Reading a minibinder interface on a Streptomyces YCII-related protein

The target is a YCII-related domain-containing protein from Streptomyces, possibly a single domain of it: MHLLIYVFTEPRASAEEALEPFRQHENNDGNWVGEWDWWAEGGRWHGHLDGRNKAAASEVRGMETFPASPFGFLTLQGEWVAREFWDDNGSQKTADYEARYSQYLASVPDETVVTVVDIHS

The starting design is a helical minibinder of 75 residues: DLFERYKNKIKELFSKKQRFEIFDKYSDDPEAAGKFVHDELVKNGLISPNDSIDEIAEVFKYKIDKYGPYMEPDN

Predicted structure:
Amino acid sequence: MHLLIYVFTEPRASAEEALEPFRQHENNDGNWVGEWDWWAEGGRWHGHLDGRNKAAASEVRGMETFPASPFGFLTLQGEWVAREFWDDNGSQKTADYEARYSQYLASVPDETVVTVVDIHS
Amino acid sequence: DLFERYKNKIKELFSKKQRFEIFDKYSDDPEAAGKFVHDELVKNGLISPNDSIDEIAEVFKYKIDKYGPYMEPDN
């Protein structure tokens, strides 16, 4: 499965470095952890941000994209926030995610870089 | 609710990764997903053979409709 992810970084930071902690691997308990096995900048959503794969958060706030929000996002603080795909059996969890995304996008500095990432899981 | 009826049984049998793989494999054929999941749940004693394949397939139809804009299958 390919998933639409926004990665939020400072202007000179690397989306690649921000994503690395979330690479799928087997942990010390023998469990598979992580979010992606490979990824691409843009990928299936190439040009999603008004023809670009990267834009300032101030620009993203004014865009009309489809979909209008990602499946999930990676914060400046390194937090992975995503939709509850399997456990979401109602509108409340979707609404909670949408509110969290909208509030986060509104809260970041204008110069924050949003990178569209296609993760494979 | 159909999702609530089968959600925990499906999670008991299939990992998060396996559920994404099932969704990917049957992305355009939710009836096939329903049949596959039904048969596996029956094999593992989690449901009766008389449980509806179509009700399980509705779980996948719901997920396709709701989450399709944010997700794309490999195929």

The site combines the target's first strand, Met1 to Leu4, with loops carrying Arg44, Trp45, Phe71 and the stretch from Arg83 to Gly90. That stretch offers aromatic surface at Phe85 and Trp86, then negative charge at Asp87 and Asp88. The binder approaches with helices 1, 2 and 4 and its C-terminal tail.

Every structure and binding outcome here comes from computer prediction, and none has been measured. Each candidate is made by mutating the reference, meaning the best binder so far, and is compared with it.

What happens with K11F in helix 1 and E72D in the tail? The candidate underperforms badly in silico, and no reliable binding arrangement emerges. In the reference, binder Lys11 lies against target Trp86 and forms a salt bridge with Asp87, while binder Glu72 pairs with target Arg44. Phenylalanine has no charge and aspartate has a shorter reach, so either mutation could be responsible.

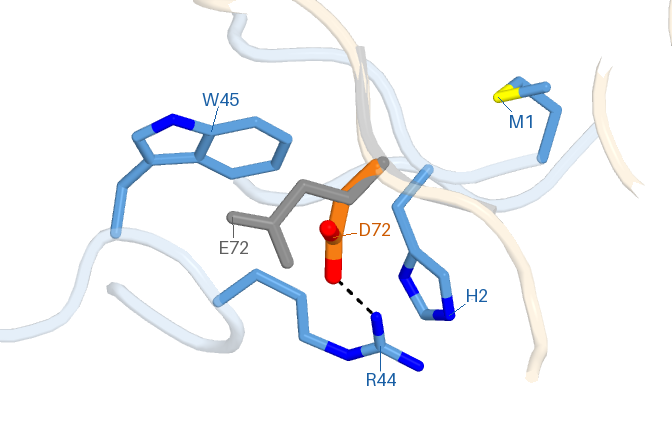
E72D is shown with target Met1, His2, Arg44 and Trp45, with the old side chain gray, the new one orange and target residues blue. These views use one predicted model apiece and draw its polar contacts as dashes; the text follows the consensus of the predictions, so the two can differ.

How do R19F and F20L in helix 2 fare alongside M71I and P73M in the tail? The set is computed to be unfavorable. Binder Phe19 adds contact with target Phe85, but Leu20 loses target Leu3 and Ile71 loses Phe85. Met73 keeps the backbone hydrogen bond to target Arg44. Helix 4 also loosens its hold on target Trp86, so the cost cannot be assigned to one mutation.

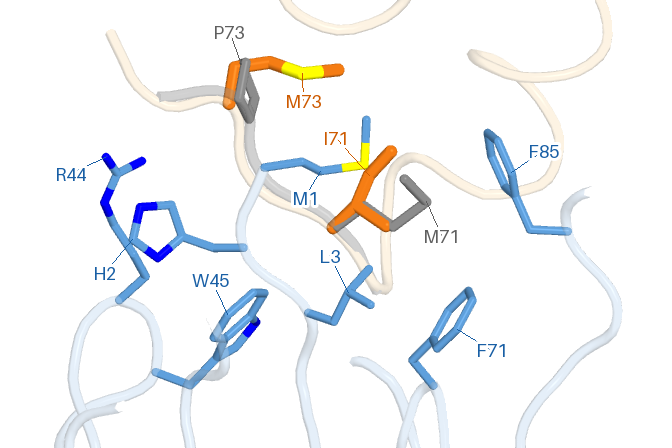
M71I and P73M appear with target Met1, Leu3, Arg44, Phe71 and Phe85.

What about F3Y in helix 1 with Y62L in helix 4? The computed result is essentially neutral. Binder Tyr3 stays against target Asn89 and adds a hydrogen bond to the Trp86 backbone, while Leu62 gives up a marginal contact with the same loop. An extra hydrogen bond need not bring a net gain, and the reference stands.

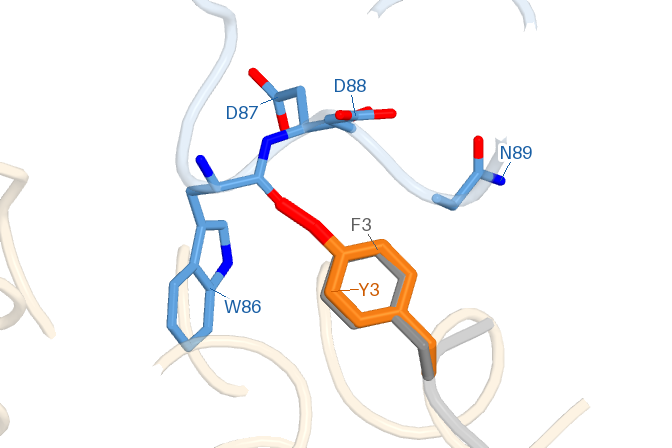
F3Y is drawn beside target Trp86, Asp87, Asp88 and Asn89.

What does M71F do by itself? It is computed to be strongly unfavorable. Binder Met71, just past helix 4, nestles among target Met1, Leu3, Phe71 and Phe85. Phenylalanine retains only Met1 and Phe85, and binder Lys63 loses hold of target Trp86. The likely lesson is shape: a flexible, unbranched chain can settle where a rigid ring cannot.

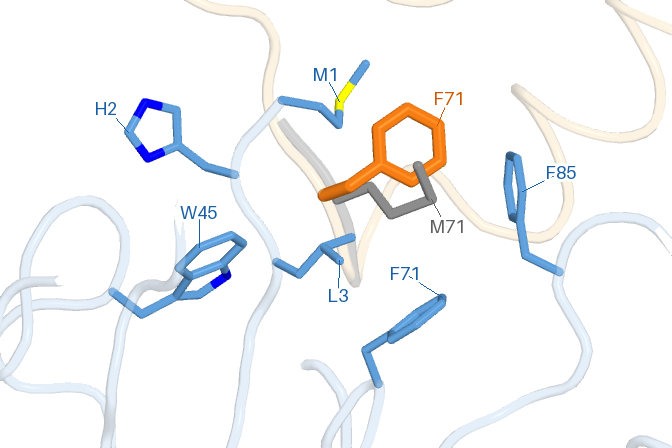
M71F is shown among target Met1, Leu3, Phe71 and Phe85.

And F20L by itself? This candidate outperforms in silico and becomes the reference. Binder Phe20 touches target Met1, Leu3 and Phe85, whereas leucine touches only Phe85. Meanwhile, binder Val59 reaches target Trp86 and binder Lys63 gains a salt bridge with target Asp88. Perhaps the smaller side chain lets helix 4 seat better. Evidently a useful mutation can hide within an unfavorable set, as this one does in the earlier candidate.

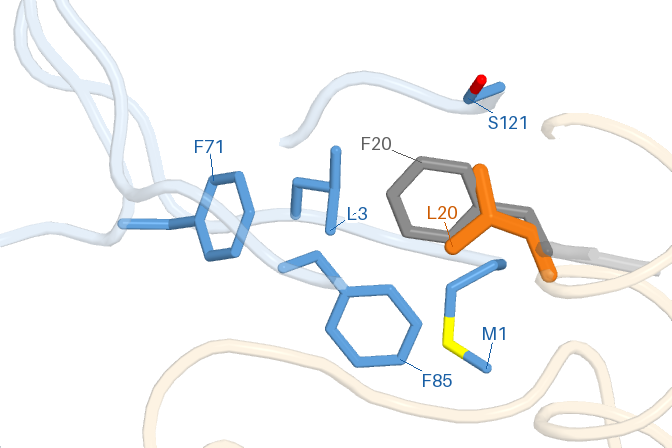
F20L appears with target Met1, Leu3, Phe71 and Phe85.

Suppose we combine I10Y and K11M in helix 1 with Y67W and Y70L in helix 4? The candidate underperforms by a wide margin in silico. Much of the packing survives, including that of binder residues 10 and 11 on target Trp86. However, Met11 cannot form the salt bridge to target Asp87, Trp67 drops the hydrogen bonds to target Glu84 and Asp88, and Leu70 drops the one to target Arg83. Hydrophobic contact seems a poor substitute for these polar links, though their separate values are unknown.

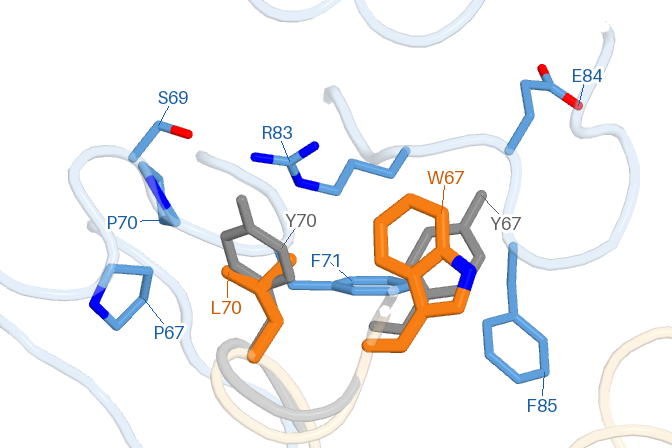
Y70L and Y67W are drawn with target Pro67, Phe71, Arg83, Glu84 and Phe85.

What follows from R19Y in helix 2? In silico, it roughly ties with the reference and is not kept. Tyrosine covers target Phe85 as well as Trp86, where arginine meets only Trp86. That may be offset by losses elsewhere, including the contact of binder Phe23 with target Met1.

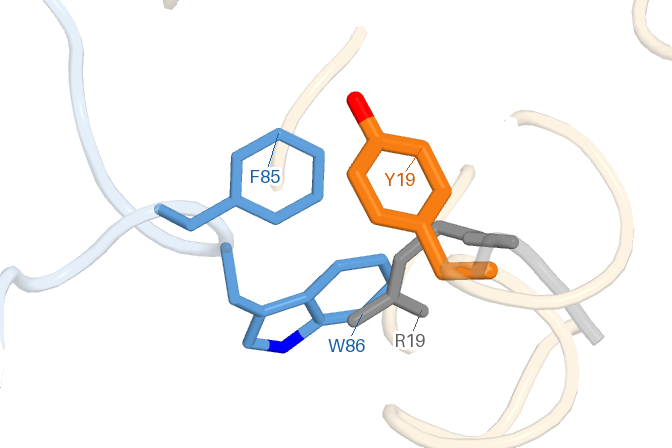
R19Y is shown next to target Phe85 and Trp86.

How does N75Q at the binder's C-terminus compare? It is computed to make no real difference, so the reference stays. Both amides merely graze target Arg44, and the added length finds no new partner.

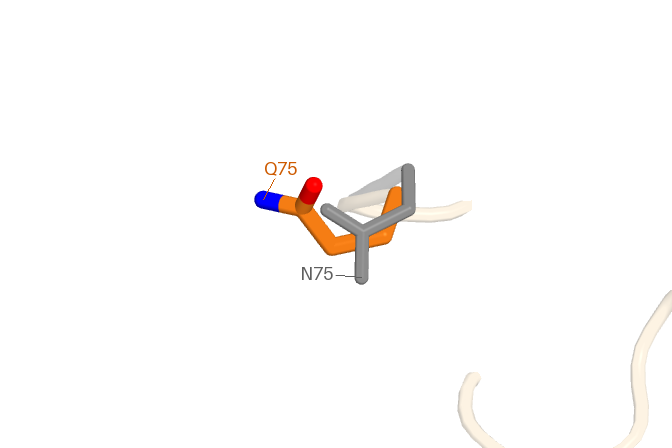
N75Q is shown with no target residue near enough to draw.

Now take K7Q in helix 1, R19Y and F23M in helix 2, and E72Q in the tail: what results? The combination is computed to be favorable, and all four mutations pass into the new reference. Binder Gln7 gives up a salt bridge to target Asp88 but hydrogen-bonds to the Trp86 backbone. Tyr19 spans target Phe85 and Trp86, now joined there by binder Lys16, while Met23 keeps Phe85 and Leu20 regains target Met1. Gln72 replaces the salt bridge to target Arg44 with a hydrogen bond, so a negative charge is not required there. Since R19Y alone is neutral, the gain presumably involves the other mutations or their interplay with it.

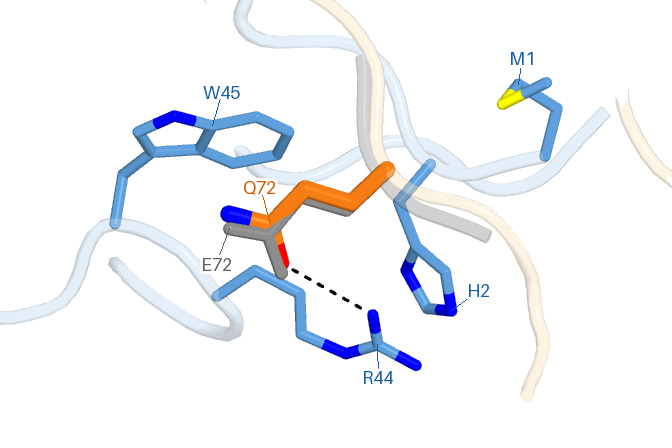
E72Q appears with target Met1, His2, Arg44 and Trp45.

Where do Y19A, K63R, Y67S and Q72M take us? Together they are computed to be very unfavorable. In helix 4, binder Ser67 loses the tyrosine's packing on target Arg83 and Phe85 and its hydrogen bond to Asp88. Arg63 bonds to the target backbone at Trp86 and Asp87 in place of Asp88, retaining Phe85. Ala19 still touches the target's aromatic pair, but Met72 loses the side-chain bond to target Arg44. The missing Tyr67 ring is a plausible cause, though it is not tested alone.

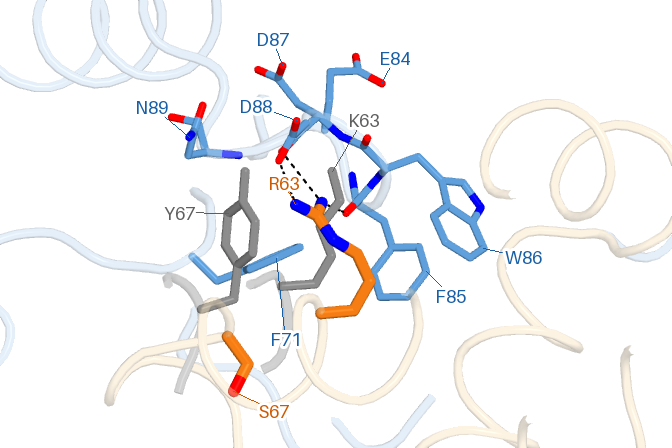
K63R and Y67S are drawn with target Phe85, Trp86, Asp87 and Asp88.

What of R5Y in helix 1 paired with Q72R? The pair comes out level in silico and is not carried forward. Binder position 5 has no lasting contact with the target either way. Arg72 loses the hydrogen bond to target Arg44 but still lies against Arg44 and Trp45, with its backbone bonded to His2. Tolerance of even a like charge suggests that packing and backbone pairing matter most here.

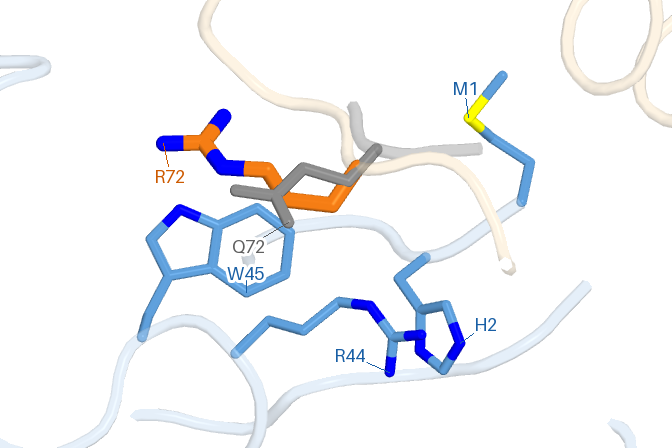
Q72R is shown with target Met1, His2, Arg44 and Trp45.

And if Q72R comes with Q7D, K16R and K17L? This candidate underperforms in silico. Binder Arg72 behaves as before, and Arg16 gains a salt bridge with target Glu35. But Asp7 loses the hydrogen bond to the target's Trp86 backbone and puts negative charge near Asp88, while Leu17 loses the bond to target Gln24. Those two are the likelier culprits, given that Arg72 is tolerated in the previous candidate.

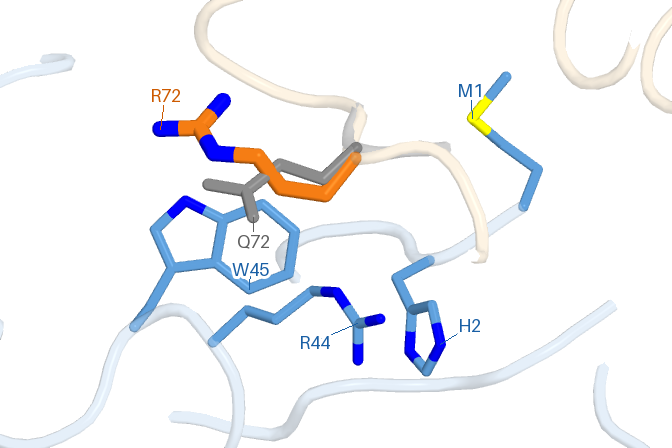
Q72R in this candidate appears beside target His2, Arg44 and Trp45.

What do N8S, D24S, K25R and S27A do together? The computed effect is unfavorable. Of these binder positions, only 24, in helix 2, consistently meets the target. Aspartate hydrogen-bonds to the backbone of target Met1, whereas serine only rests against that residue. Binder Lys66 also loses its salt bridge to target Asp88. Losing the Asp24 bond is the most direct explanation, although the other mutations could act through the fold.

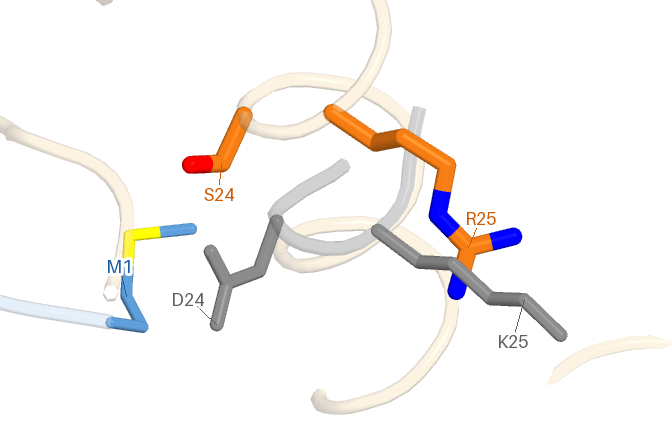
D24S and K25R are drawn with target Met1.

How does helix 4 respond to Y67D and Y70A? In silico, the candidate underperforms severely. Binder Asp67 gains a salt bridge with target Arg83 but loses Phe85 and Asp88. Ala70 keeps its backbone bond to target Leu4 and touches Phe71, yet lets go of target Pro67, Pro70 and Arg83. A new charge pair apparently cannot replace the surface and hydrogen bonding these tyrosines supply.

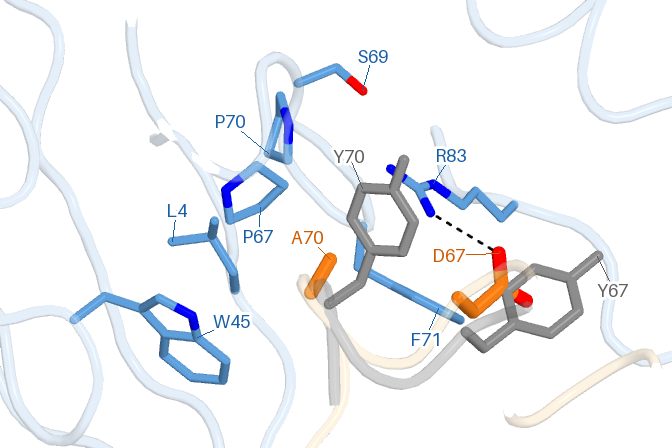
Y70A and Y67D appear with target Leu4, Pro67, Pro70, Phe71 and Arg83.

What comes of V37A in helix 3 and Y62S in helix 4? The pair outperforms in silico, and both mutations enter the reference. Binder position 37 has no stable contact with the target, and Ser62 simply drops the tyrosine's faint contact with target Asp88 and Gly90. The contacts do not explain the gain, which may arise within the binder's own fold.

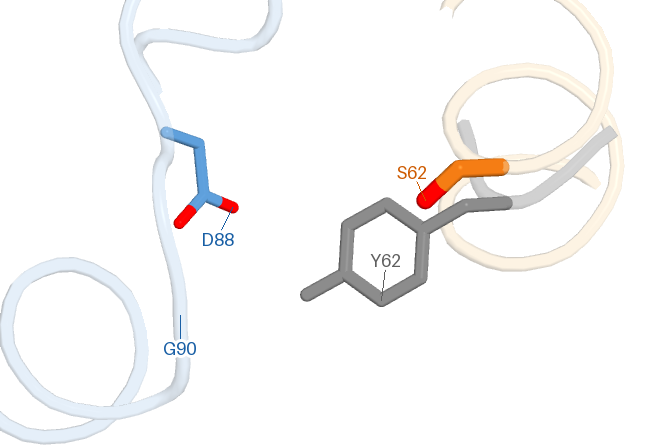
Y62S is shown near target Asp88 and Gly90.

Consider E4T, Q7K, K63N and D74N: how do they fare? They are computed to be highly unfavorable. In the tail, binder Asn74 preserves the hydrogen bonds to target Met1, Arg44 and His120. In helix 1, Lys7 restores a salt bridge to target Asp88, but both it and Thr4 lack the previous bonds to Asn89. Asn63 no longer bonds to the target backbone at Phe85 and Asp88. Lysine's long reach may be what position 63 needs, though the mutations cannot be separated.

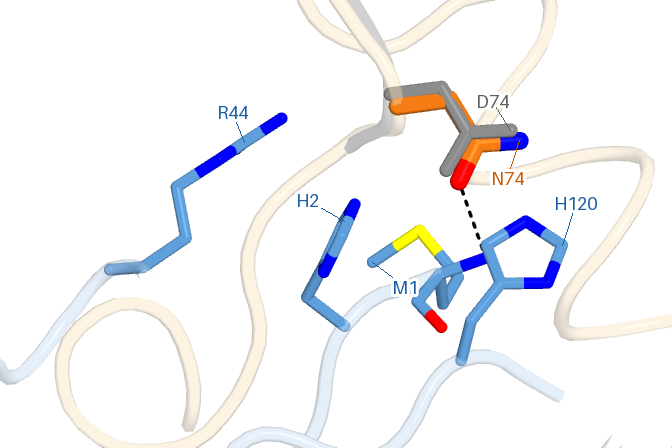
D74N is drawn with target Met1, His2, Arg44 and His120.

What happens with E4Q in helix 1 and K16Q in helix 2? This candidate underperforms sharply in silico. Binder Gln4 loses the hydrogen bond to target Asn89. Gln16 still lies on target Phe85 and Trp86, even hydrogen-bonding to the latter, but forfeits the salt bridge with Glu35. Charge at one or both positions probably matters, since the side chains change little in size.

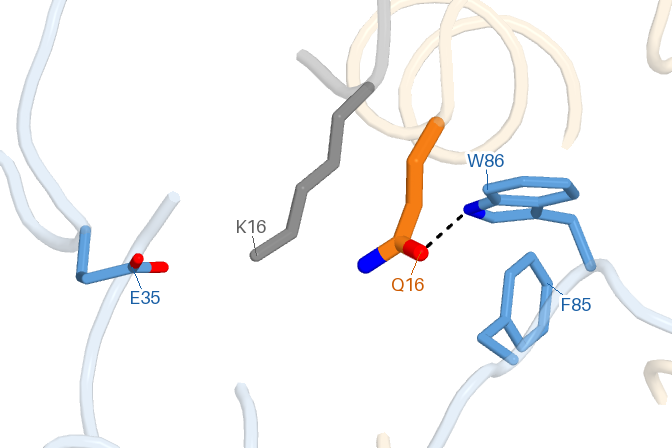
K16Q appears with target Glu35, Phe85 and Trp86.

What about K17M in helix 2 with M71H in the tail? The pair is computed to be deeply unfavorable, with no dependable placement on the target. Methionine cannot reproduce the hydrogen bond from binder Lys17 to target Gln24, and histidine would put a polar ring into the hydrophobic pocket that Met71 fills. The result for M71F casts suspicion on the ring, but K17M may contribute.

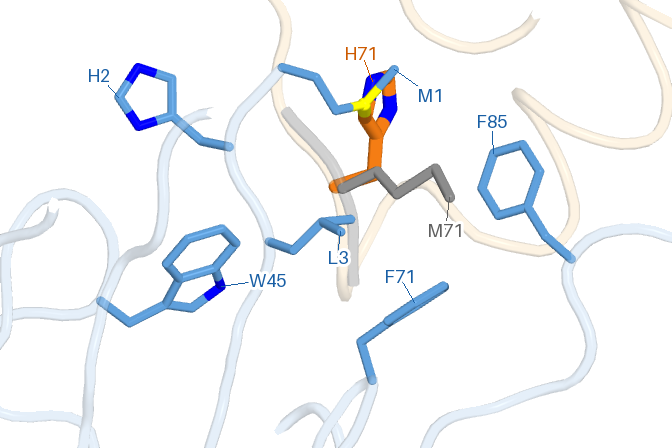
M71H is shown among target Met1, Leu3, Phe71 and Phe85.

The best design overall carries K7Q, R19Y, F20L, F23M, V37A, Y62S and E72Q. It far outperforms the start in silico, with a confidently predicted interface: DLFERYQNKIKELFSKKQYLEIMDKYSDDPEAAGKFAHDELVKNGLISPNDSIDEIAEVFKSKIDKYGPYMQPDN

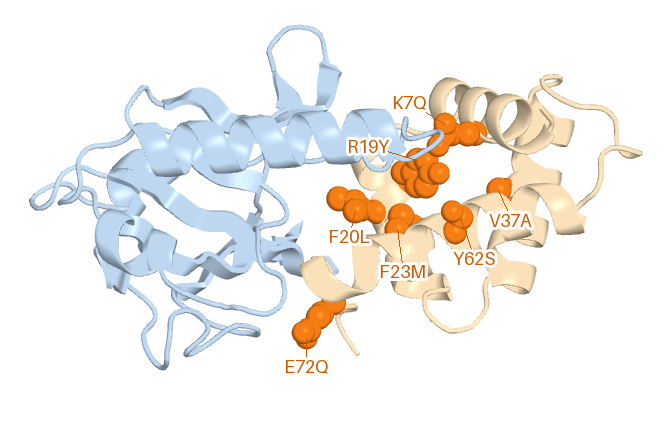
The final complex shows the target in pale blue and the binder in pale orange, with side chains that differ from the start as orange spheres.

So what does this target want? The predictions favor flexible methionine at binder position 71, in the pocket of target Met1, Leu3, Phe71 and Phe85, and leucine over phenylalanine at position 20. Single mutations support both preferences. Binder Tyr19 and Met23 complete the cover over target Phe85, though neither shows a benefit on its own.

The remaining evidence comes from grouped mutations. It favors tyrosines at binder positions 67 and 70 for both packing and hydrogen bonding, and lysine at 63 to reach the target's loop backbone. Binder Lys11 and Lys16 suit target Asp87 and Glu35, and Lys66, never varied, pairs with Asp88. Binder Glu4, Gln7, Lys17 and Asp24 supply hydrogen bonds around the edge. The backbones of binder residues 70 and 72 pair with the target's first strand, and position 72 accepts long polar side chains of varied charge.

The predictions discourage a ring at binder position 71, the loss of those tyrosines, and shortening or neutralizing the side chains that reach the target's acidic residues and loop backbone, with position 7 an exception that accepts glutamine for lysine.